User: The target is phosphohistidine phosphatase SixA.

Target sequence: MQVIFMRHGEAQNYNDNDAERQLTQLGQQQAAETAQHLLSQYQPDAFVVSPYVRAQQTLEALRQFAPEIPVIVQPNITPGDDPLQALHSLMDVDGECVVVVCHMPIVAKMAAQLTADEPEPFSLAEARIFETVFIAPNMGHEIGRYVPKQY

Starting minibinder: MSEEKRRRLERAKKFMDALLDTVIYVGFQIARETGNEELKELAEELKELKGSLSDEEKEVLKRTLALFPSKIVGRRILKAYNKIRSEIKELEQ

Predicted complex (target, then binder):
Amino acid sequence: MQVIFMRHGEAQNYNDNDAERQLTQLGQQQAAETAQHLLSQYQPDAFVVSPYVRAQQTLEALRQFAPEIPVIVQPNITPGDDPLQALHSLMDVDGECVVVVCHMPIVAKMAAQLTADEPEPFSLAEARIFETVFIAPNMGHEIGRYVPKQY
Amino acid sequence: MSEEKRRRLERAKKFMDALLDTVIYVGFQIARETGNEELKELAEELKELKGSLSDEEKEVLKRTLALFPSKIVGRRILKAYNKIRSEIKELEQ
């Protein structure tokens, strides 16, 4: 199976409600660029997203062209959550190509656990694609990545 | 045994250890969350058998995975286990 980890696009500055911070115009453009790349190269059949607004808005760039693909809002892939518990919570997702949209630092830590590597920071709206037997530590390897324009 | 065979055997054993460690860890978490004592006992037994490649290890694994909530995950794990078990046994001949 494939799993695609994607960081949310650029978000507006802090305003006392971190979970409700929205994408900037640049963040929307970043998400759209990555979404076009992913949909041209892969066939997603499930979406997993953080409950945070900026992650959901990032996923919307994919959903505009794939509205029938099921979406799972996963409460334990927020920035401060435990990466191992987060990674294991994805095991039950029904799909052969799963896109997971969440945050730094947890997205880098989950990707590193999947490959048994050191965490490497994600750029805004970066996607990394892994082939894996199932979603668990040391079960997968990276097969591609895409970084949209950052400016 | 050739250098290539030795490397393949080492990789296969590391992968099996990681696979079984994941089943054991997740089995204990599900058992704790649901209060399933049978699953807890199976995960404990699987931990004791880990790496034996015995028919008992395979049977305990199957019983453990039967108590997992996801049928898809259980099938993927068992398929991977059988493939790797066969590879290790072939390479040790």

All structures and binding effects here, however plausible, are computed rather than measured.

How does Thr22Pro + Ile77Asp in the binder fare?

Advisor: It ranks far worse than the starting design, which remains the incumbent. Binder Thr22 originally rests against target Phe134 and Ala136, and Ile77 also meets Phe134. The variant cannot be placed reliably. Proline may disrupt helix 1, and aspartate puts a charge beside an aromatic ring, so either could be responsible.

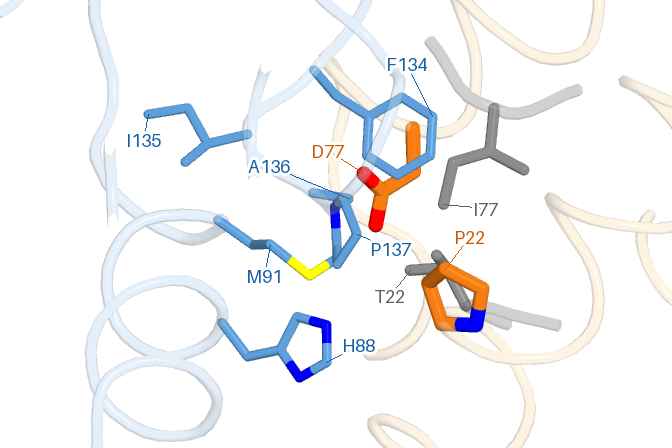
Thr22Pro + Ile77Asp overlaid on the earlier pose, with old side chains gray, new ones orange and target residues, including Phe134 and Ala136, blue. Dashes in these pictures mark polar contacts in a single prediction; the text goes by what most predictions agree on, which may be fewer bonds.

User: What about Ser70Arg + Val73Phe?

Advisor: The pair is computed to be unfavorable and is dropped. In the incumbent, loop residue Ser70 touches target Asp92, while Val73 in helix 4 sits against target Met91 and Asp92. The variant's binding mode is uncertain, but the larger side chains may not fit there.

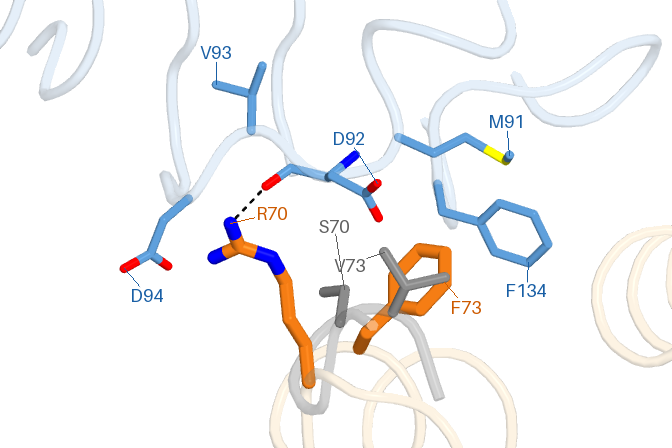
Ser70Arg + Val73Phe near target Met91, Asp92 and Asp94.

User: And Ile77Met + Ala80Glu?

Advisor: It ranks about the same, so the incumbent stays. On binder helix 4, Met77 keeps target Phe134 and adds Met91, while Glu80 leans on target Val133, which alanine only grazes. Losses elsewhere, including binder Arg76's hydrogen bond to the target Gly95 backbone, may offset these gains.

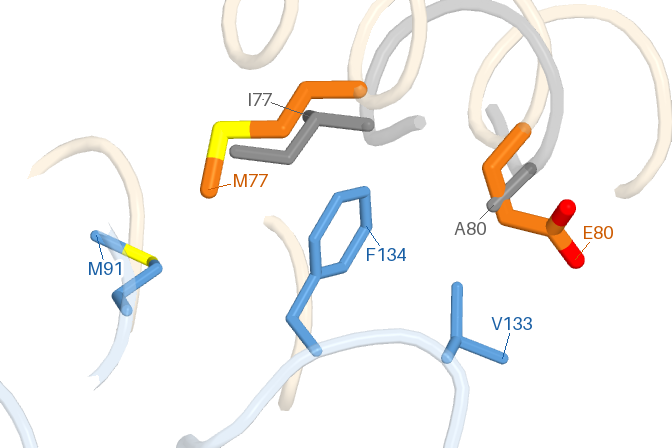
Ile77Met + Ala80Glu with target Met91, Val133 and Phe134.

User: What does Val26Arg + Arg76His do?

Advisor: It is predicted to stabilize the complex and becomes the incumbent. Binder position 26, in helix 1, touches target His88 either way. Arg76 reaches target Met1 and the Gly95 backbone, whereas His76 hydrogen-bonds to target Asp94 and the Met91 backbone and lies against Phe134. The compact, polar ring plausibly suits this mixed patch, though the trial does not separate the substitutions.

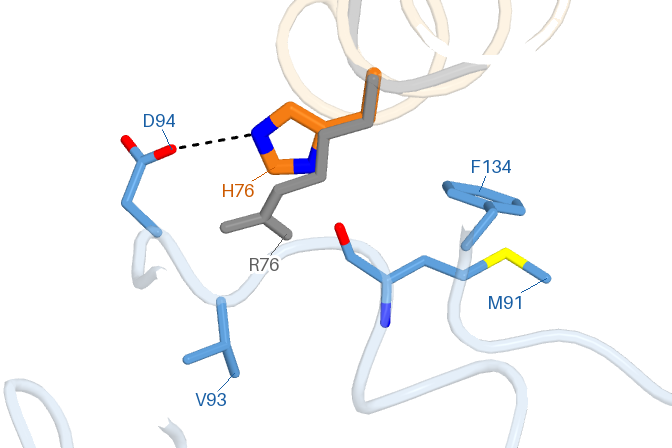
Arg76His among target Met91, Asp94 and Phe134, with the old binder overlaid on the new pose.

User: How does Leu19Gln + Ser70Asn compare?

Advisor: This variant ranks far worse and is set aside. Leu19 in binder helix 1 nestles against target Phe134 and Met139, and the incumbent's Ser70 hydrogen-bonds to target Asp92. No dependable arrangement emerges after the change. A polar amide probably suits that greasy patch poorly, although Asn70 may also contribute.

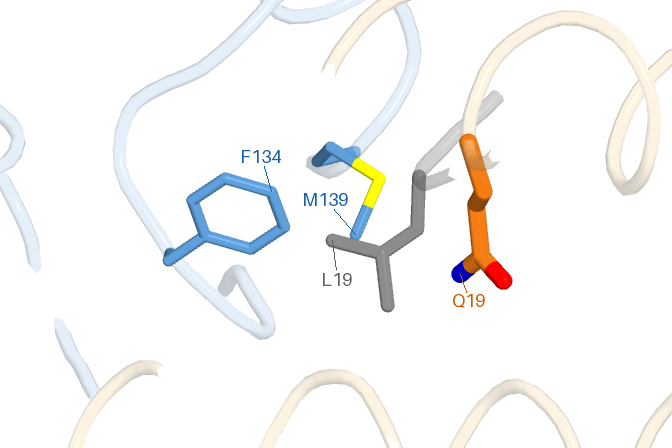
Leu19Gln beside target Phe134 and Met139.

User: What happens with Tyr25Glu?

Advisor: It is predicted to destabilize the complex, so tyrosine stays. From binder helix 1, Tyr25 covers target Leu84 and His88. The variant's placement is unclear, but a smaller, charged side chain is unlikely to replace the ring's broad packing surface.

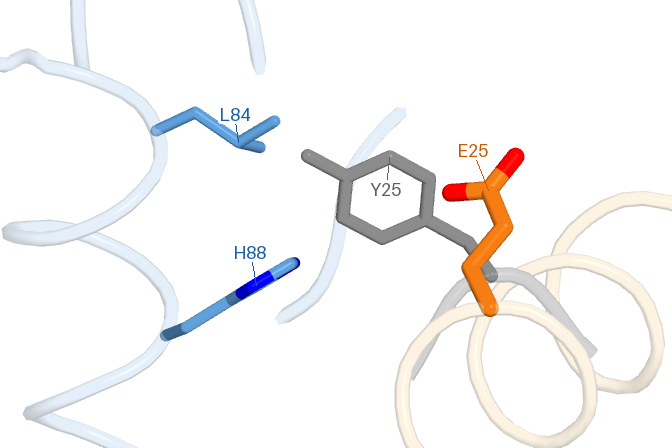
Tyr25Glu with target Leu84 and His88.

User: And Asp17Asn?

Advisor: It ranks far better and is carried forward. Neither side chain at this helix 1 position touches the target consistently. Elsewhere, binder His76 gains contact with target Asp92 and Ala80 with target Phe134, while Phe15 loses target Val133. Removing a charge may subtly alter how the binder sits, but the contacts do not explain so large a gain.

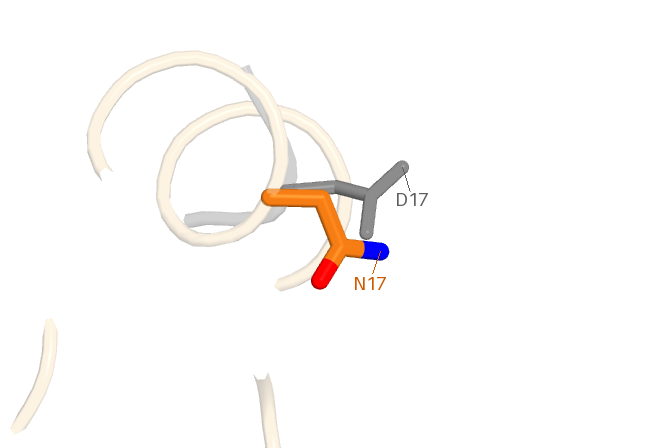
Asp17Asn, with no target residue near enough to draw.

User: What is the effect of Ala18Glu?

Advisor: The substitution is computed to be strongly unfavorable, and the incumbent stands. Both residues touch target Asn138 from helix 1, but with glutamate, binder Leu19 loses target Met139, Thr22 loses target Ala136 and Tyr25 loses target Leu84. This suggests that a small side chain lets the helix lie close along its length.

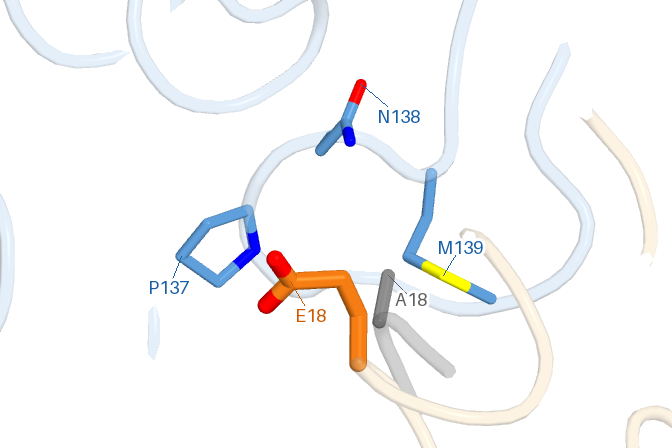
Ala18Glu beside target Pro137, Asn138 and Met139.

User: How about Phe15Arg + Ile77Met?

Advisor: Together they are predicted to destabilize the complex greatly, and neither is kept. Binder Arg15 touches target Met139 as phenylalanine does, and Met77 again adds target Met91 to Phe134. Along helix 1, however, Ala18, Tyr25 and Arg26 lose target Asn138, Leu84 and His88, respectively. Met77 appears in an earlier neutral pair, which casts suspicion on arginine without isolating it.

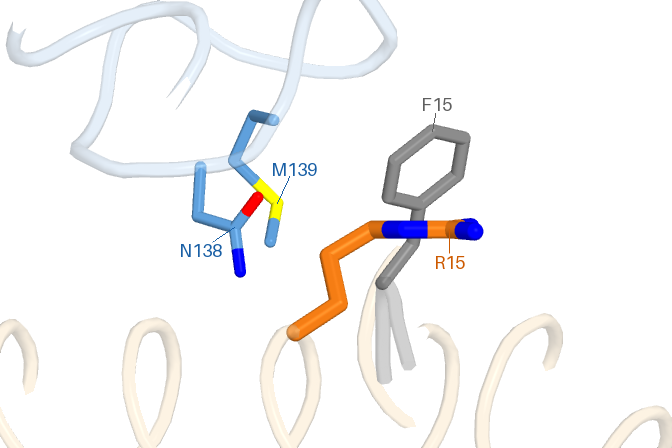
Phe15Arg near target Asn138 and Met139.

User: What comes of Leu19Met + Ala80Lys?

Advisor: It ranks worse, leaving the incumbent in place. Both binder positions lose target Phe134: Met19 retains only target Met139, and Lys80 meets target Val133. The binder shifts, gaining contacts that include a salt bridge from Arg26 to target Asp92, but losing helix 1 packing against target Asn138, Ala136 and Leu84. The longer side chains may fit less well around Phe134.

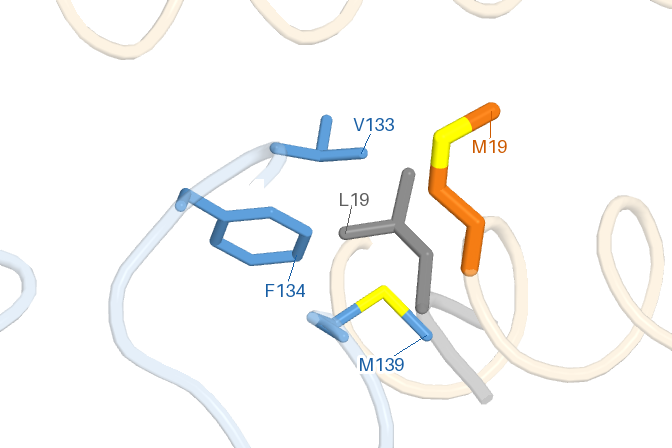
Leu19Met with target Val133, Phe134 and Met139.

User: And Phe15Asp?

Advisor: This is computed to be favorable and gives a new incumbent. Binder Phe15 presses on target Met139, whereas aspartate only brushes target Val133, Asn138 and Met139. Binder Ala18 now reaches Met139. A shorter side chain may let helix 1 settle against this loop, which would also fit the poor result for the pair containing the long Arg15.

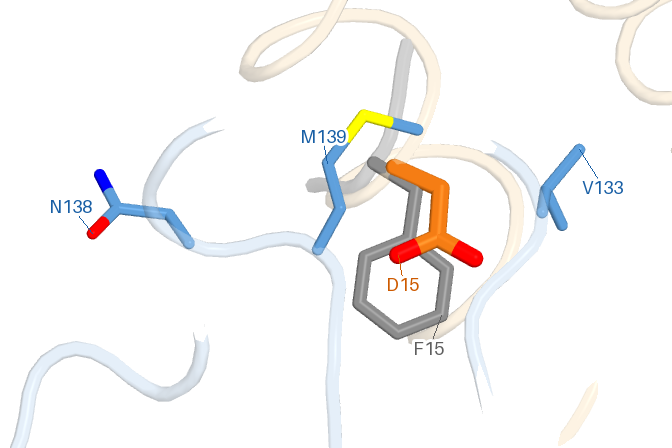
Phe15Asp near target Val133, Asn138 and Met139.

User: How does Tyr25Val + His76Arg do?

Advisor: The pair ranks worse and is not adopted. Binder Val25 loses tyrosine's contacts with target Leu84 and His88. Arg76 forms a salt bridge with target Asp94 and hydrogen bonds to the Met91 and Val93 backbones, but lacks histidine's contact with Phe134. Binder Lys79 also loses its salt bridge to target Glu96. Lost ring packing may outweigh the new polar contacts, though neither substitution can be blamed alone.

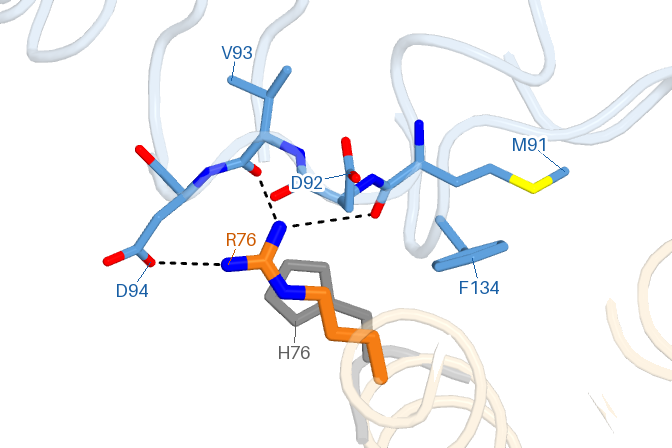
His76Arg among target Met91, Val93, Asp94 and Phe134.

User: What about Lys14Arg + Ala80Gly?

Advisor: It is computed to be highly unfavorable, so the incumbent holds. In binder helix 1, Lys14 skims target Asn138, while arginine finds no lasting partner. Gly80 gives up alanine's contact with target Phe134 and hardly reaches Val133. Glycine removes a packing methyl group and may loosen helix 4, but its share of the effect is unknown.

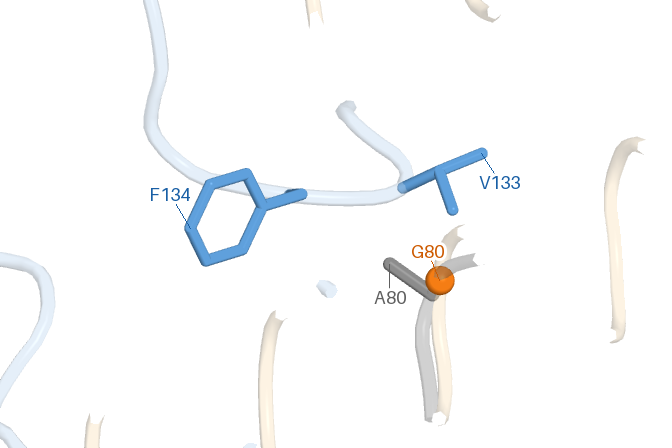
Ala80Gly beside target Val133 and Phe134.

User: What does Arg26Leu + Gly74Ala give?

Advisor: It is predicted to stabilize the complex, and both substitutions join the incumbent. Binder Leu26 keeps arginine's contact with target His88 and adds Met91, a natural partner for a hydrophobic side chain. Binder position 74 makes no consistent target contact before or after, though alanine may steady helix 4. Either or both could help.

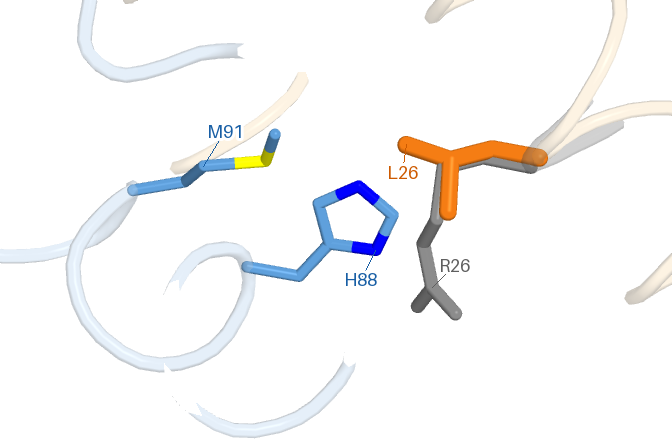
Arg26Leu with target His88 and Met91.

User: And Arg11Tyr?

Advisor: The ranking is essentially unchanged, so arginine stays. In binder helix 1, Arg11 lies against target His141 and hydrogen-bonds to it, while tyrosine makes no persistent contact. The contacts do not explain why that loss costs so little.

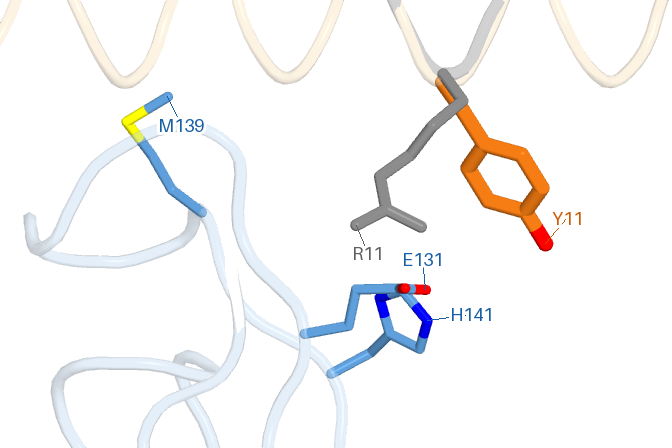
Arg11Tyr near target Glu131, Met139 and His141.

User: Which design is best overall?

Advisor: It is the incumbent carrying Phe15Asp + Asp17Asn + Val26Leu + Gly74Ala + Arg76His. It ranks far better than the start, and its interface is predicted with confidence.

Final sequence: MSEEKRRRLERAKKDMNALLDTVIYLGFQIARETGNEELKELAEELKELKGSLSDEEKEVLKRTLALFPSKIVARHILKAYNKIRSEIKELEQ

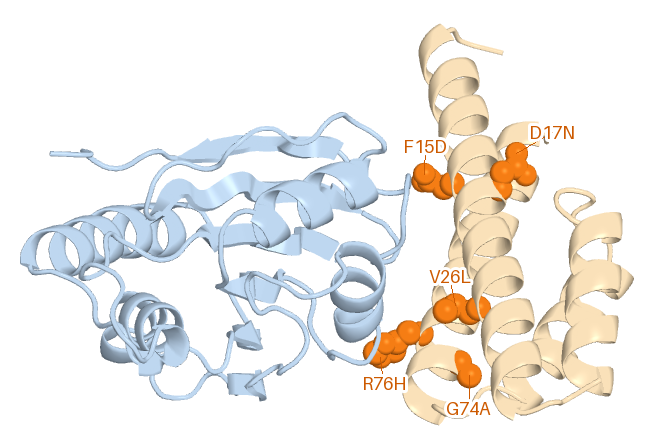
The whole final complex, with the target pale blue, the binder pale orange and side chains that differ from the start as orange spheres.

User: What does this target want from a binder?

Advisor: The predictions favor close, largely hydrophobic packing from helices 1 and 4. Binder Leu19, Ile77 and Ala80 gather around target Phe134. His76 joins them while hydrogen-bonding to target Asp94 and the Met91 backbone, and Val73 meets target Met91 and Asp92. On the target's helix, the aromatic binder Tyr25 covers Leu84 and His88, and the aliphatic Leu26 spans His88 and Met91.

Near the target loop from Ala136 to Met139, compact binder residues are favored: Asp15, Ala18 and Thr22. Away from direct contact, Asn17 is strongly preferred to aspartate, and Ala74 may support its helix.

The predictions argue against glutamate at binder position 18 or 25. Less certainly, because the evidence comes from pairs, they discourage proline at 22, glycine at 80, arginine at 15, polar replacements at 19 or 77, and bulk at 70 or 73. Neither variant that gains a salt bridge while giving up a contact with target Phe134 ranks better, so that packing appears worth preserving.